Target, a bacterial DUF1905 domain-containing protein: MSYRFSAKIWQYKTAGGWYFVSVPERLSKEIRKCNKDLEQGWGRLKARVKTGSSEWDTAIWYDSKMVSYILPLNAPIRRKENLITGMRIVVEVRV

Starting nanobody, numbered sequentially along its chain: QVQLVESGGGSVQAGGSLRLSCAASGSISSISSMGWYRQAPGKQRELVAAIVMIFNLKYADFVKGRFTISRDNAKNTVYLQMNSLKPEDTAVYYCKAILFDGENFARQYTYWGQGTQVTVSS

This is the structural model for those sequences.
Amino acid sequence: MSYRFSAKIWQYKTAGGWYFVSVPERLSKEIRKCNKDLEQGWGRLKARVKTGSSEWDTAIWYDSKMVSYILPLNAPIRRKENLITGMRIVVEVRV
Amino acid sequence: QVQLVESGGGSVQAGGSLRLSCAASGSISSISSMGWYRQAPGKQRELVAAIVMIFNLKYADFVKGRFTISRDNAKNTVYLQMNSLKPEDTAVYYCKAILFDGENFARQYTYWGQGTQVTVSS
């Protein structure tokens, strides 16, 4: 299943923290409902992600307080795509 | 390359409290998640509480506010404060940690501690 959305980049604990986008709540509920049998421990789903000119393997994690999957953005991708905190990007997630 | 050592288990009367500790050593700068599981005789190992991806707290439904997970980054240690203990909390409690190779989130490494016994008597 492939899911496309727009989200803002945020950083957990500024300076040295990891960078994320959150999958919108409505879409996160759909992803979890349809893919619960593939979910690994602690809410992890393996995923292939595409944004801009980049496509890579990663994972998303369900956060029950946010009612959202969170997607980490690694440093190589952030450098290649010039991604910074607060920027809104279009992301495609394949589970 | 990561070792997890649990401590703080023991015997306590119902209604009592215990604080479990899990100290991580080795290549620990990339620990993303730490948590606690338990296993009673004849039962499957089950989640108790976890801190996932450095900030996301998870608790099993049976905890019902009685247990609190916390982390001391300076000591690379995760704690489980267990209050209002019941005989059904009797189990071996295991620490679990998850690491990644830097920011390669496609590949995770899982480590388990040896376990610490918690016994709650009526």
């Amino acid at each position: 299943m492939s899911y496309r959305f727009s989200a803002k980049i945020w950083q957990y604990k500024t300076a040295g923290g990891w960078y994320f986008v959150s999958v919108p709540e409505r879409l996160s509920k759909e992803i979890r409902k349809c893919n619960k049998d593939l979910e690994q421990g602690w809410g992890r789903l393996k995923a292939r992600v595409k944004t801009g000119s980049s496509e890579w393997d990663t994972a998303i994690w369900y956060d029950s307080k946010m009612v959202s999957y969170i997607l980490p953005l690694n440093a190589p991708i952030r450098r290649k795509e010039n991604l910074i905190t607060g920027m809104r990007i279009v992301v495609e997630v394949r589970v | 390359q990561v070792q997890l050592v649990e401590s703080g288990g023991g015997s306590v009367q119902a209604g009592g409290s215990l604080r479990l500790s899990c100290a991580a050593s080795g290549s620990i700068s990339s620990i993303s998640s730490m948590g606690w599981y338990r296993q009673a005789p004849g039962k499957q190992r089950e989640l108790v509480a976890a801190i996932v991806m450095i900030f996301n707290l998870k608790y099993a439904d049976f905890v019902k506010g009685r247990f609190t997970i916390s982390r001391d980054n300076a000591k690379n240690t995760v704690y489980l404060q267990m209050n209002s203990l019941k005989p059904e909390d009797t189990a071996v409690y295991y620490c679990k940690a998850i690491l990644f190779d830097g920011e390669n989130f496609a590949r995770q490494y899982t480590y388990w501690g040896q376990g610490t016994q918690v016994t709650v008597s009526s």

All structures and outcomes described here were predicted by computation, and none was measured.

## Variant 1: I54G

In the binder's CDR2, I54 lay against the target's Y12 and W18. Replacing it with glycine left the prediction essentially unchanged, and the starting design remained the running best. G54 only grazed Y12, but binder M53 reached target F20 and binder E103 reached W18, which may have offset the missing side chain.

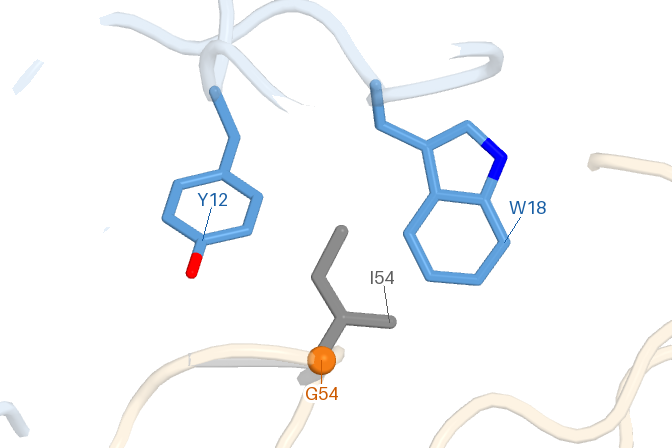
I54G beside target Y12 and W18, with the old side chain in gray, the new residue in orange and target residues in blue. Dashes in these pictures mark polar contacts in a single prediction; the discussion ignores those that don't recur across predictions.

## Variant 2: G35S and E103I

Binder G35, in CDR1, brushed the target's W42, while E103, in CDR3, rested on N74 and hydrogen-bonded to the backbone of A75. Changing both produced a large predicted loss. The variant could not be placed on the target with confidence. Crowding near W42 and removal of the glutamate's hydrogen bond were both plausible causes, but they could not be separated.

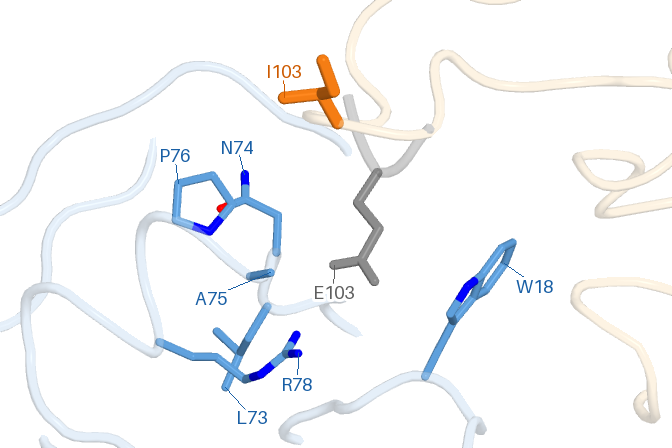
E103I, overlaid on the earlier design's pose, near target W18, N74, A75 and R78.

## Variant 3: K96Q

K96, at the base of the binder's CDR3, leaned on target W42. Glutamine in its place was computed to be unfavorable. Q96 still touched W42, so the contacts alone did not explain the loss. A lysine's positive charge can interact favorably with a tryptophan ring, and neutral glutamine may have given up that attraction.

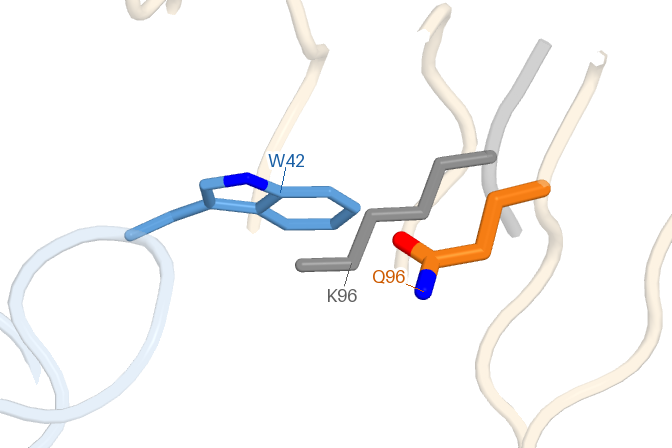
K96Q next to target W42.

## Variant 4: A106E

The backbone of binder A106, in CDR3, hydrogen-bonded to target R44, and the residue sat against D57 and T58. The glutamate variant scored level with the running best and was not kept.

E106 preserved the backbone bond but brought a negative charge close to D57. Elsewhere, binder N56 gained hydrogen bonds to target S64 and M53 reached F20, while binder L47, I54 and F55 each lost some packing. These effects may have roughly cancelled.

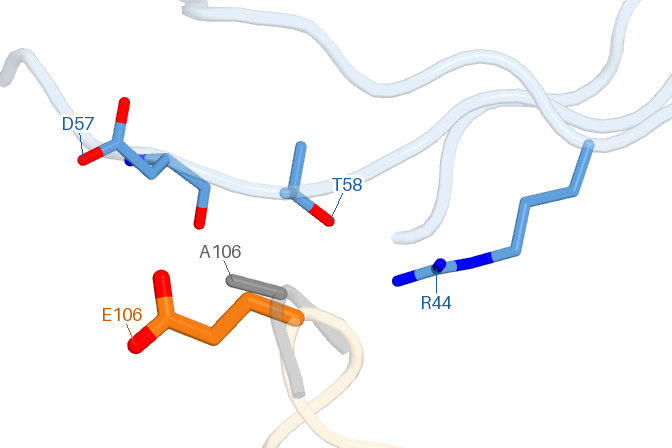
A106E with target R44, D57 and T58.

## Variant 5: N56D

In CDR2, binder N56 hydrogen-bonded to the backbone of target Y62 and contacted D63. Aspartate made no clear difference to the prediction and was not retained. D56 bonded instead to the backbone and side chain of S64, and binder M53 gained contact with F20, perhaps balancing repulsion between the new carboxylate and D63.

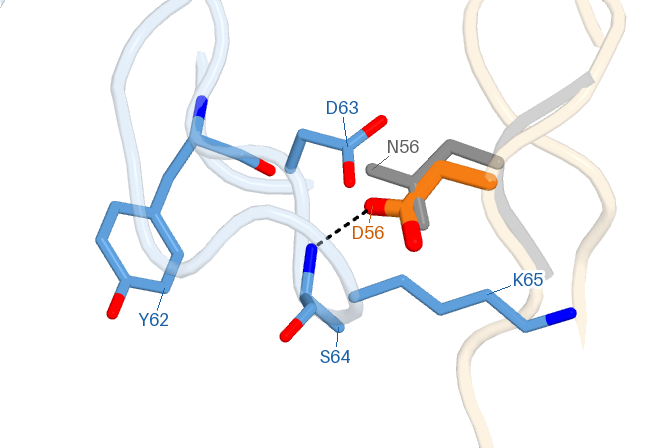
N56D alongside target Y62, D63, S64 and K65.

## Variant 6: A106R

Arginine was next placed at binder position 106, where alanine adjoined target D57 and T58 and made its backbone bond to R44. This variant came out far behind in the prediction, with no dependable binding pose. Although arginine could in principle pair with D57, its length and its like charge near R44 may have outweighed that opportunity.

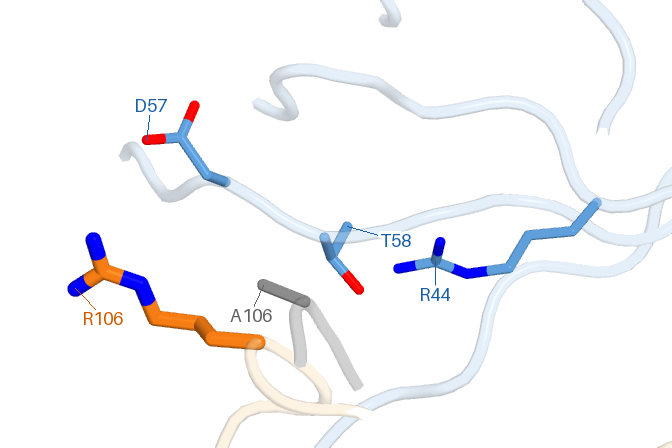
A106R among target R44, D57 and T58.

## Variant 7: M53L

Binder M53, in CDR2, was nestled against the target's W18 and W61. With leucine, predicted binding stayed about the same, so methionine was retained. L53 kept W61 and exchanged W18 for I70, while binder N56 lost its bond to the Y62 backbone. This hydrophobic patch apparently accommodated either nonpolar side chain.

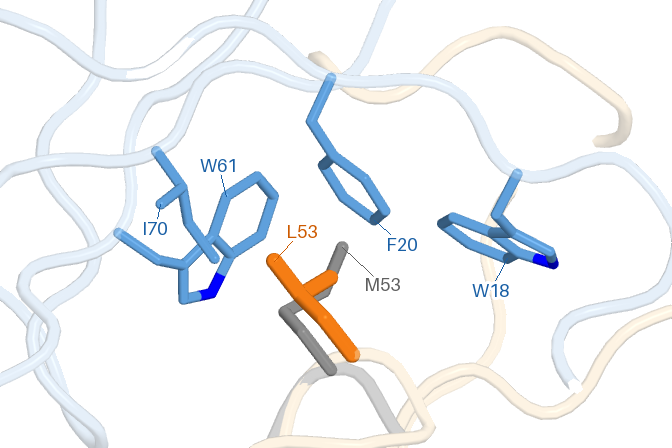
M53L with target W18, F20, W61 and I70.

## Variant 8: F55N

The ring of binder F55, also in CDR2, contacted a hydrophobic cluster formed by target W10, Y12, F20 and I70. The asparagine variant was computed to be about as favorable as the running best, which stayed in place.

N55 made only a glancing contact with K65. However, binder I54 shifted from W18 to W10 and F20, M53 also reached F20, and K58 lost its bond to the Y62 backbone. The neighboring side chains seemed to have taken over much of the ring's packing.

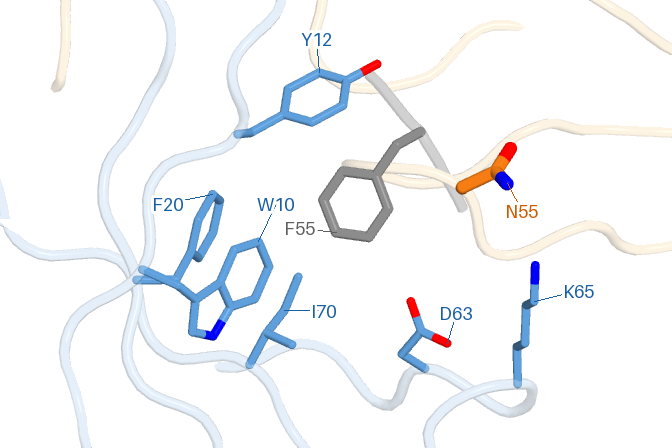
F55N near target W10, Y12, F20, K65 and I70.

## Variant 9: G35V

Binder G35, which lay at the edge of target W42, was changed to valine. The variant was expected to be a much weaker binder, and no reliable complex emerged. Glycine probably left space needed for the tryptophan or for the binder residues around it, and a branched side chain would have intruded there.

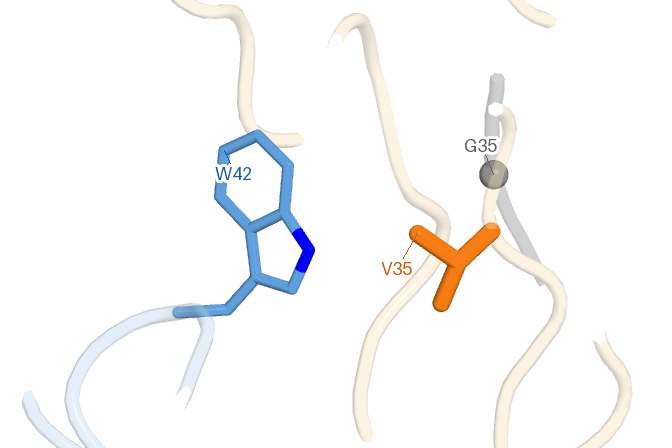
G35V beside target W42.

## Variant 10: F55D

Aspartate replaced binder F55, the ring that met target W10, Y12, F20 and I70. The result was a predicted gain, and this variant became the running best.

D55 hydrogen-bonded to Y12 and, through its own backbone, to K65. The surroundings rearranged as they had with asparagine: binder I54 left W18 for W10 and F20, M53 reached F20, and K58 lost its Y62 bond. Since that rearrangement had brought no gain with asparagine, the advantage probably came from the new hydrogen bonds, perhaps helped by a negative charge near K65.

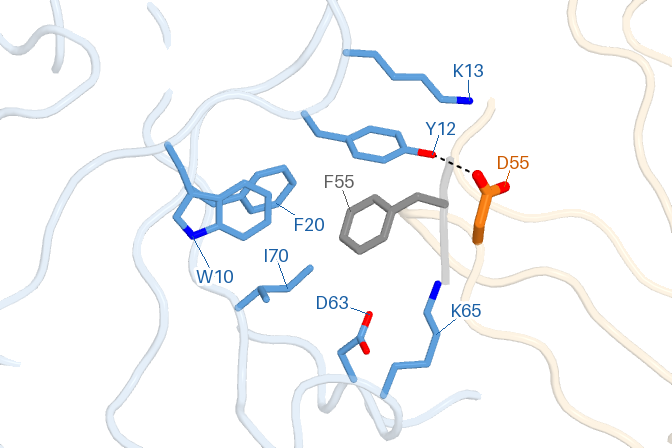
F55D with target W10, Y12, F20, K65 and I70.

## Variant 11: S32L and D55Q

In the running best, binder S32 in CDR1 touched target W18, and D55 bonded to Y12 and K65. The variant with leucine and glutamine at these positions scored below it.

L32 found no stable partner, and Q55 lost the hydrogen bonds and merely skimmed D63. Binder I31 moved onto W18, but M53 and F100 came off it. Either mutation, or both, could have caused the loss.

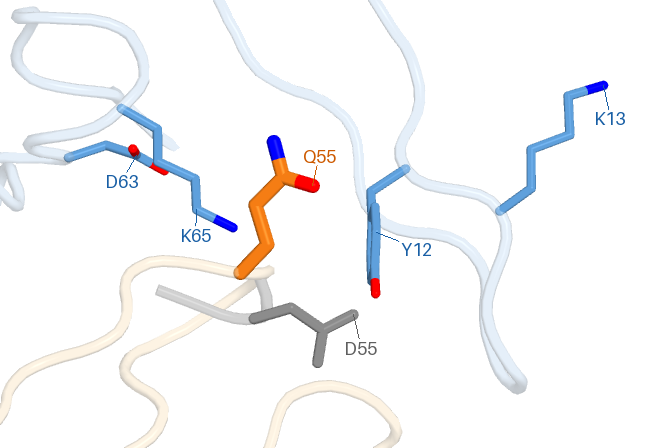
D55Q near target Y12, K13, D63 and K65.

## Variant 12: N56Y

Binder N56 now contacted target D63 and hydrogen-bonded to S64. Tyrosine here was computed to be highly unfavorable, leaving the binding pose uncertain. The similarly sized aspartate had been tolerated, which suggested that this loop of the target suited a compact polar residue and offered little room for a ring.

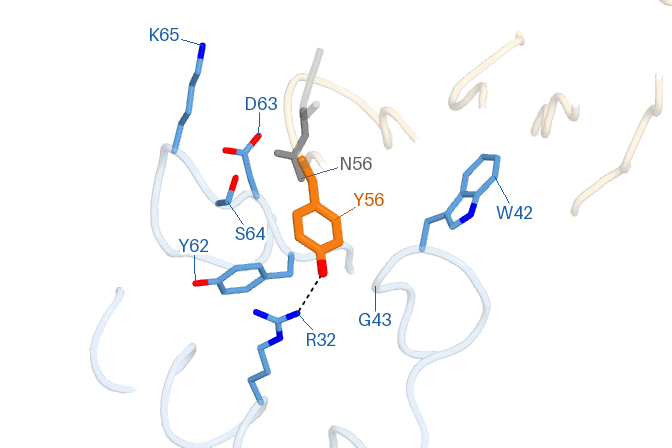
N56Y with target Y62, D63, S64 and K65 among the surrounding residues.

## Variant 13: G35A and E103I

Binder G35 still barely reached target W42. E103 by now contacted W18 and N74, bonded to the A75 backbone and formed a salt bridge with R78. The double mutant fell far behind the running best in the prediction.

A35 pressed on W42, but binder Y37 lost its hydrogen bond to that tryptophan and L47 lost contact with it. I103 made only a backbone bond to N74. Binder F100 moved from W18 to R44, and F105 gained T58. The disturbance around W42 fitted a need for glycine at position 35, although loss of the salt bridge may also have mattered.

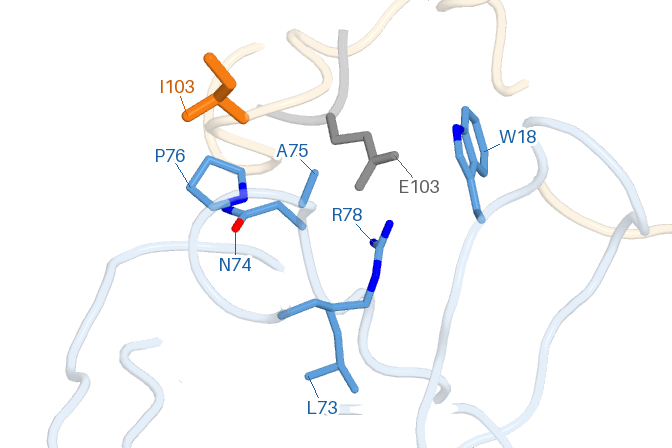
E103I with target W18, N74, A75 and R78.

## Variant 14: A106G

Binder A106 held its backbone bond to target R44 and rested on D57. Trimming it to glycine gave a predicted loss. G106 lost the bond and only brushed R44, D57 and T58, and binder F100 slipped off W18. Glycine's flexibility may have loosened a backbone arrangement that both alanine and glutamate had supported.

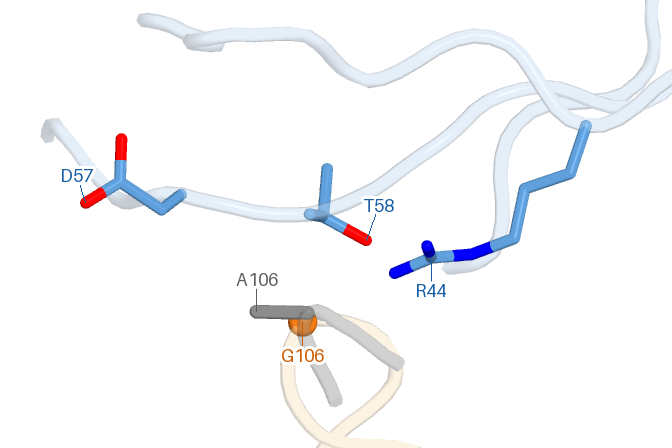
A106G beside target R44, D57 and T58.

## Variant 15: F105N

In CDR3, binder F105 lay against target W18, W61 and P72, with its backbone bonded to R44. The asparagine variant scored far below the running best and had no trustworthy pose. A small polar amide probably could not cover this broad nonpolar surface. The same mutation had been tolerated at position 55, where neighbors filled in, so the two phenylalanines appeared to differ greatly in importance.

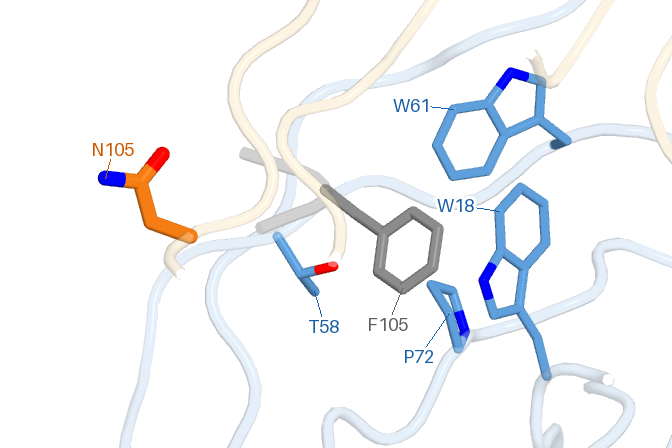
F105N, superimposed on the earlier design's pose, with target W18, T58, W61 and P72.

## Variant 16: S33T

Binder S33, in CDR1, sat against target W42. Threonine, larger by just a methyl group, caused a large predicted loss. T33 kept no consistent target contact, binder Y37 lost its hydrogen bond to W42, and E103 lost contact with W18. As at position 35, a little extra bulk seemed enough to upset the fit around W42.

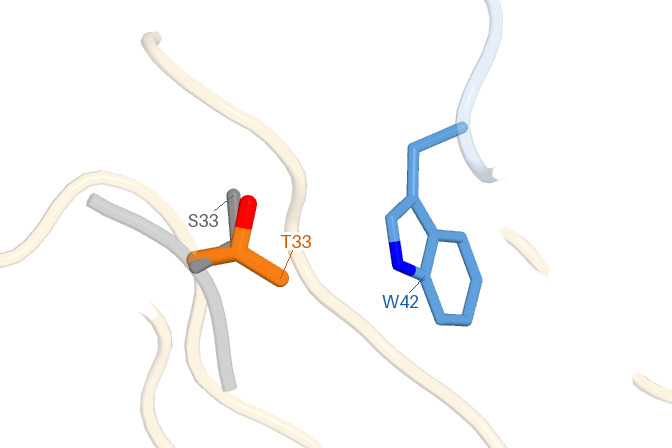
S33T next to target W42.

## Variant 17: S32Y

Tyrosine was substituted for binder S32, which touched target W18. The variant was expected to be a weaker binder than the running best. Y32 did not stack on the tryptophan or settle against any other target residue. Leucine had likewise found no partner, suggesting that large side chains at this position could not be presented usefully to W18.

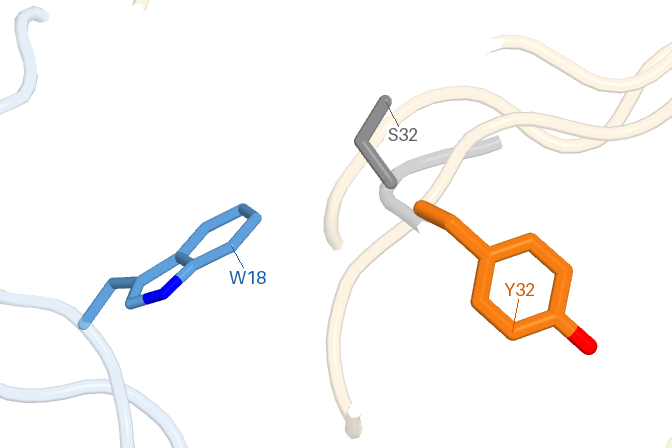
S32Y near target W18.

## Variant 18: S32P

The same binder serine, adjoining target W18, was changed to proline. This variant came out ahead in the prediction and became the running best, carrying F55D with it.

P32 itself hardly touched W18. In CDR3, binder G102 gained a backbone-to-backbone hydrogen bond with target A75, and E103 moved from W18 and N74 to P76. Binder M53 also left W18, and K58 approached the like-charged R32 of the target. These mixed changes did not clearly explain the gain. Proline restricts the backbone and may have steadied CDR1 in a helpful shape.

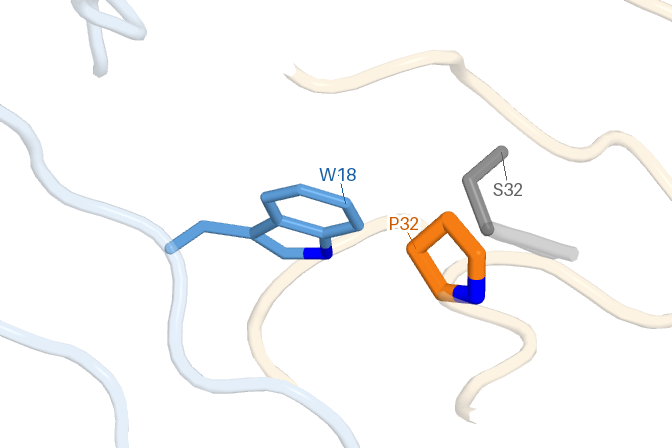
S32P beside target W18.

## Variant 19: F100Y and N104D

Both mutations lay in the binder's CDR3, where F100 rested on target W61 and N104 lightly touched D57 and N74. Together they were computed to be favorable, and the variant became the running best.

Y100 contacted both W18 and W61, while D104 remained peripheral. Binder S30 and M53 also gained contact with W18, and F105 with W61. Fuller packing around these tryptophans was a plausible reason for the gain, but neither mutation was tested alone, so neither could be given the credit.

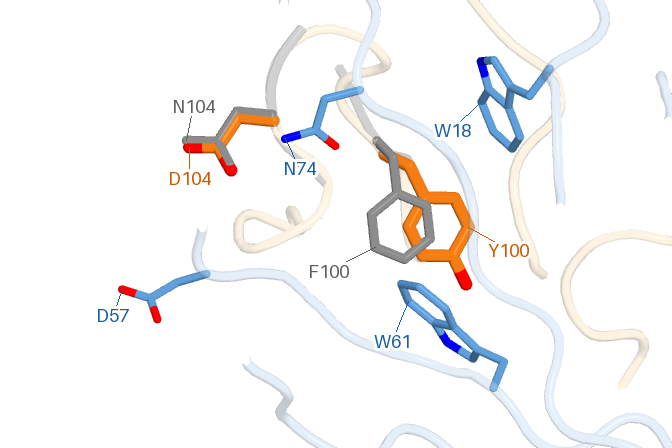
F100Y and N104D with target W18, D57, W61 and N74.

## What the target favored

The best design overall carried S32P, F55D, F100Y and N104D. It scored far above the starting nanobody, and its interface was predicted with confidence.

Final sequence: QVQLVESGGGSVQAGGSLRLSCAASGSISSIPSMGWYRQAPGKQRELVAAIVMIDNLKYADFVKGRFTISRDNAKNTVYLQMNSLKPEDTAVYYCKAILYDGEDFARQYTYWGQGTQVTVSS

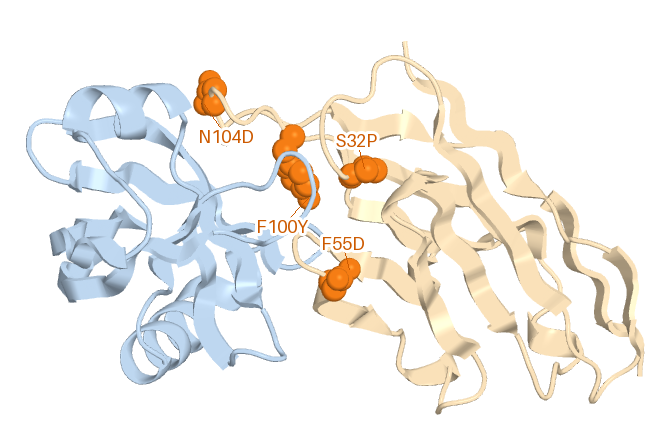
The final complex, with the target in pale blue, the binder in pale orange and side chains that differ from the start as orange spheres.

The predictions favored a close fit around the target's W42, which was surrounded by binder S33, Y37, A50, V52, K58, K96 and I98. They favored keeping serine at 33, glycine at 35, lysine at 96 and the hydrogen bond from Y37. Added bulk at 33 or 35 was among the costliest changes.

On the hydrophobic surface formed by target W10, W18, F20, W61, I70 and P72, the predictions favored nonpolar and aromatic cover from binder M53, I54, Y100 and F105. Positions 53 and 54 tolerated change in the starting design, whereas the ring at 105 appeared critical.

At the polar margins, they favored aspartate at binder position 55 to bond with target Y12, and a compact polar residue at 56 beside S64. Alanine at 106 supported a backbone bond to target R44, which binder Q108 also engaged. E103 ended in a salt bridge with target R79, although its contribution was never isolated. Proline was preferred at binder position 32, probably for its effect on loop shape. The predictions argued against large side chains at 32 and 56, a small polar residue at 105, and either glycine or arginine at 106.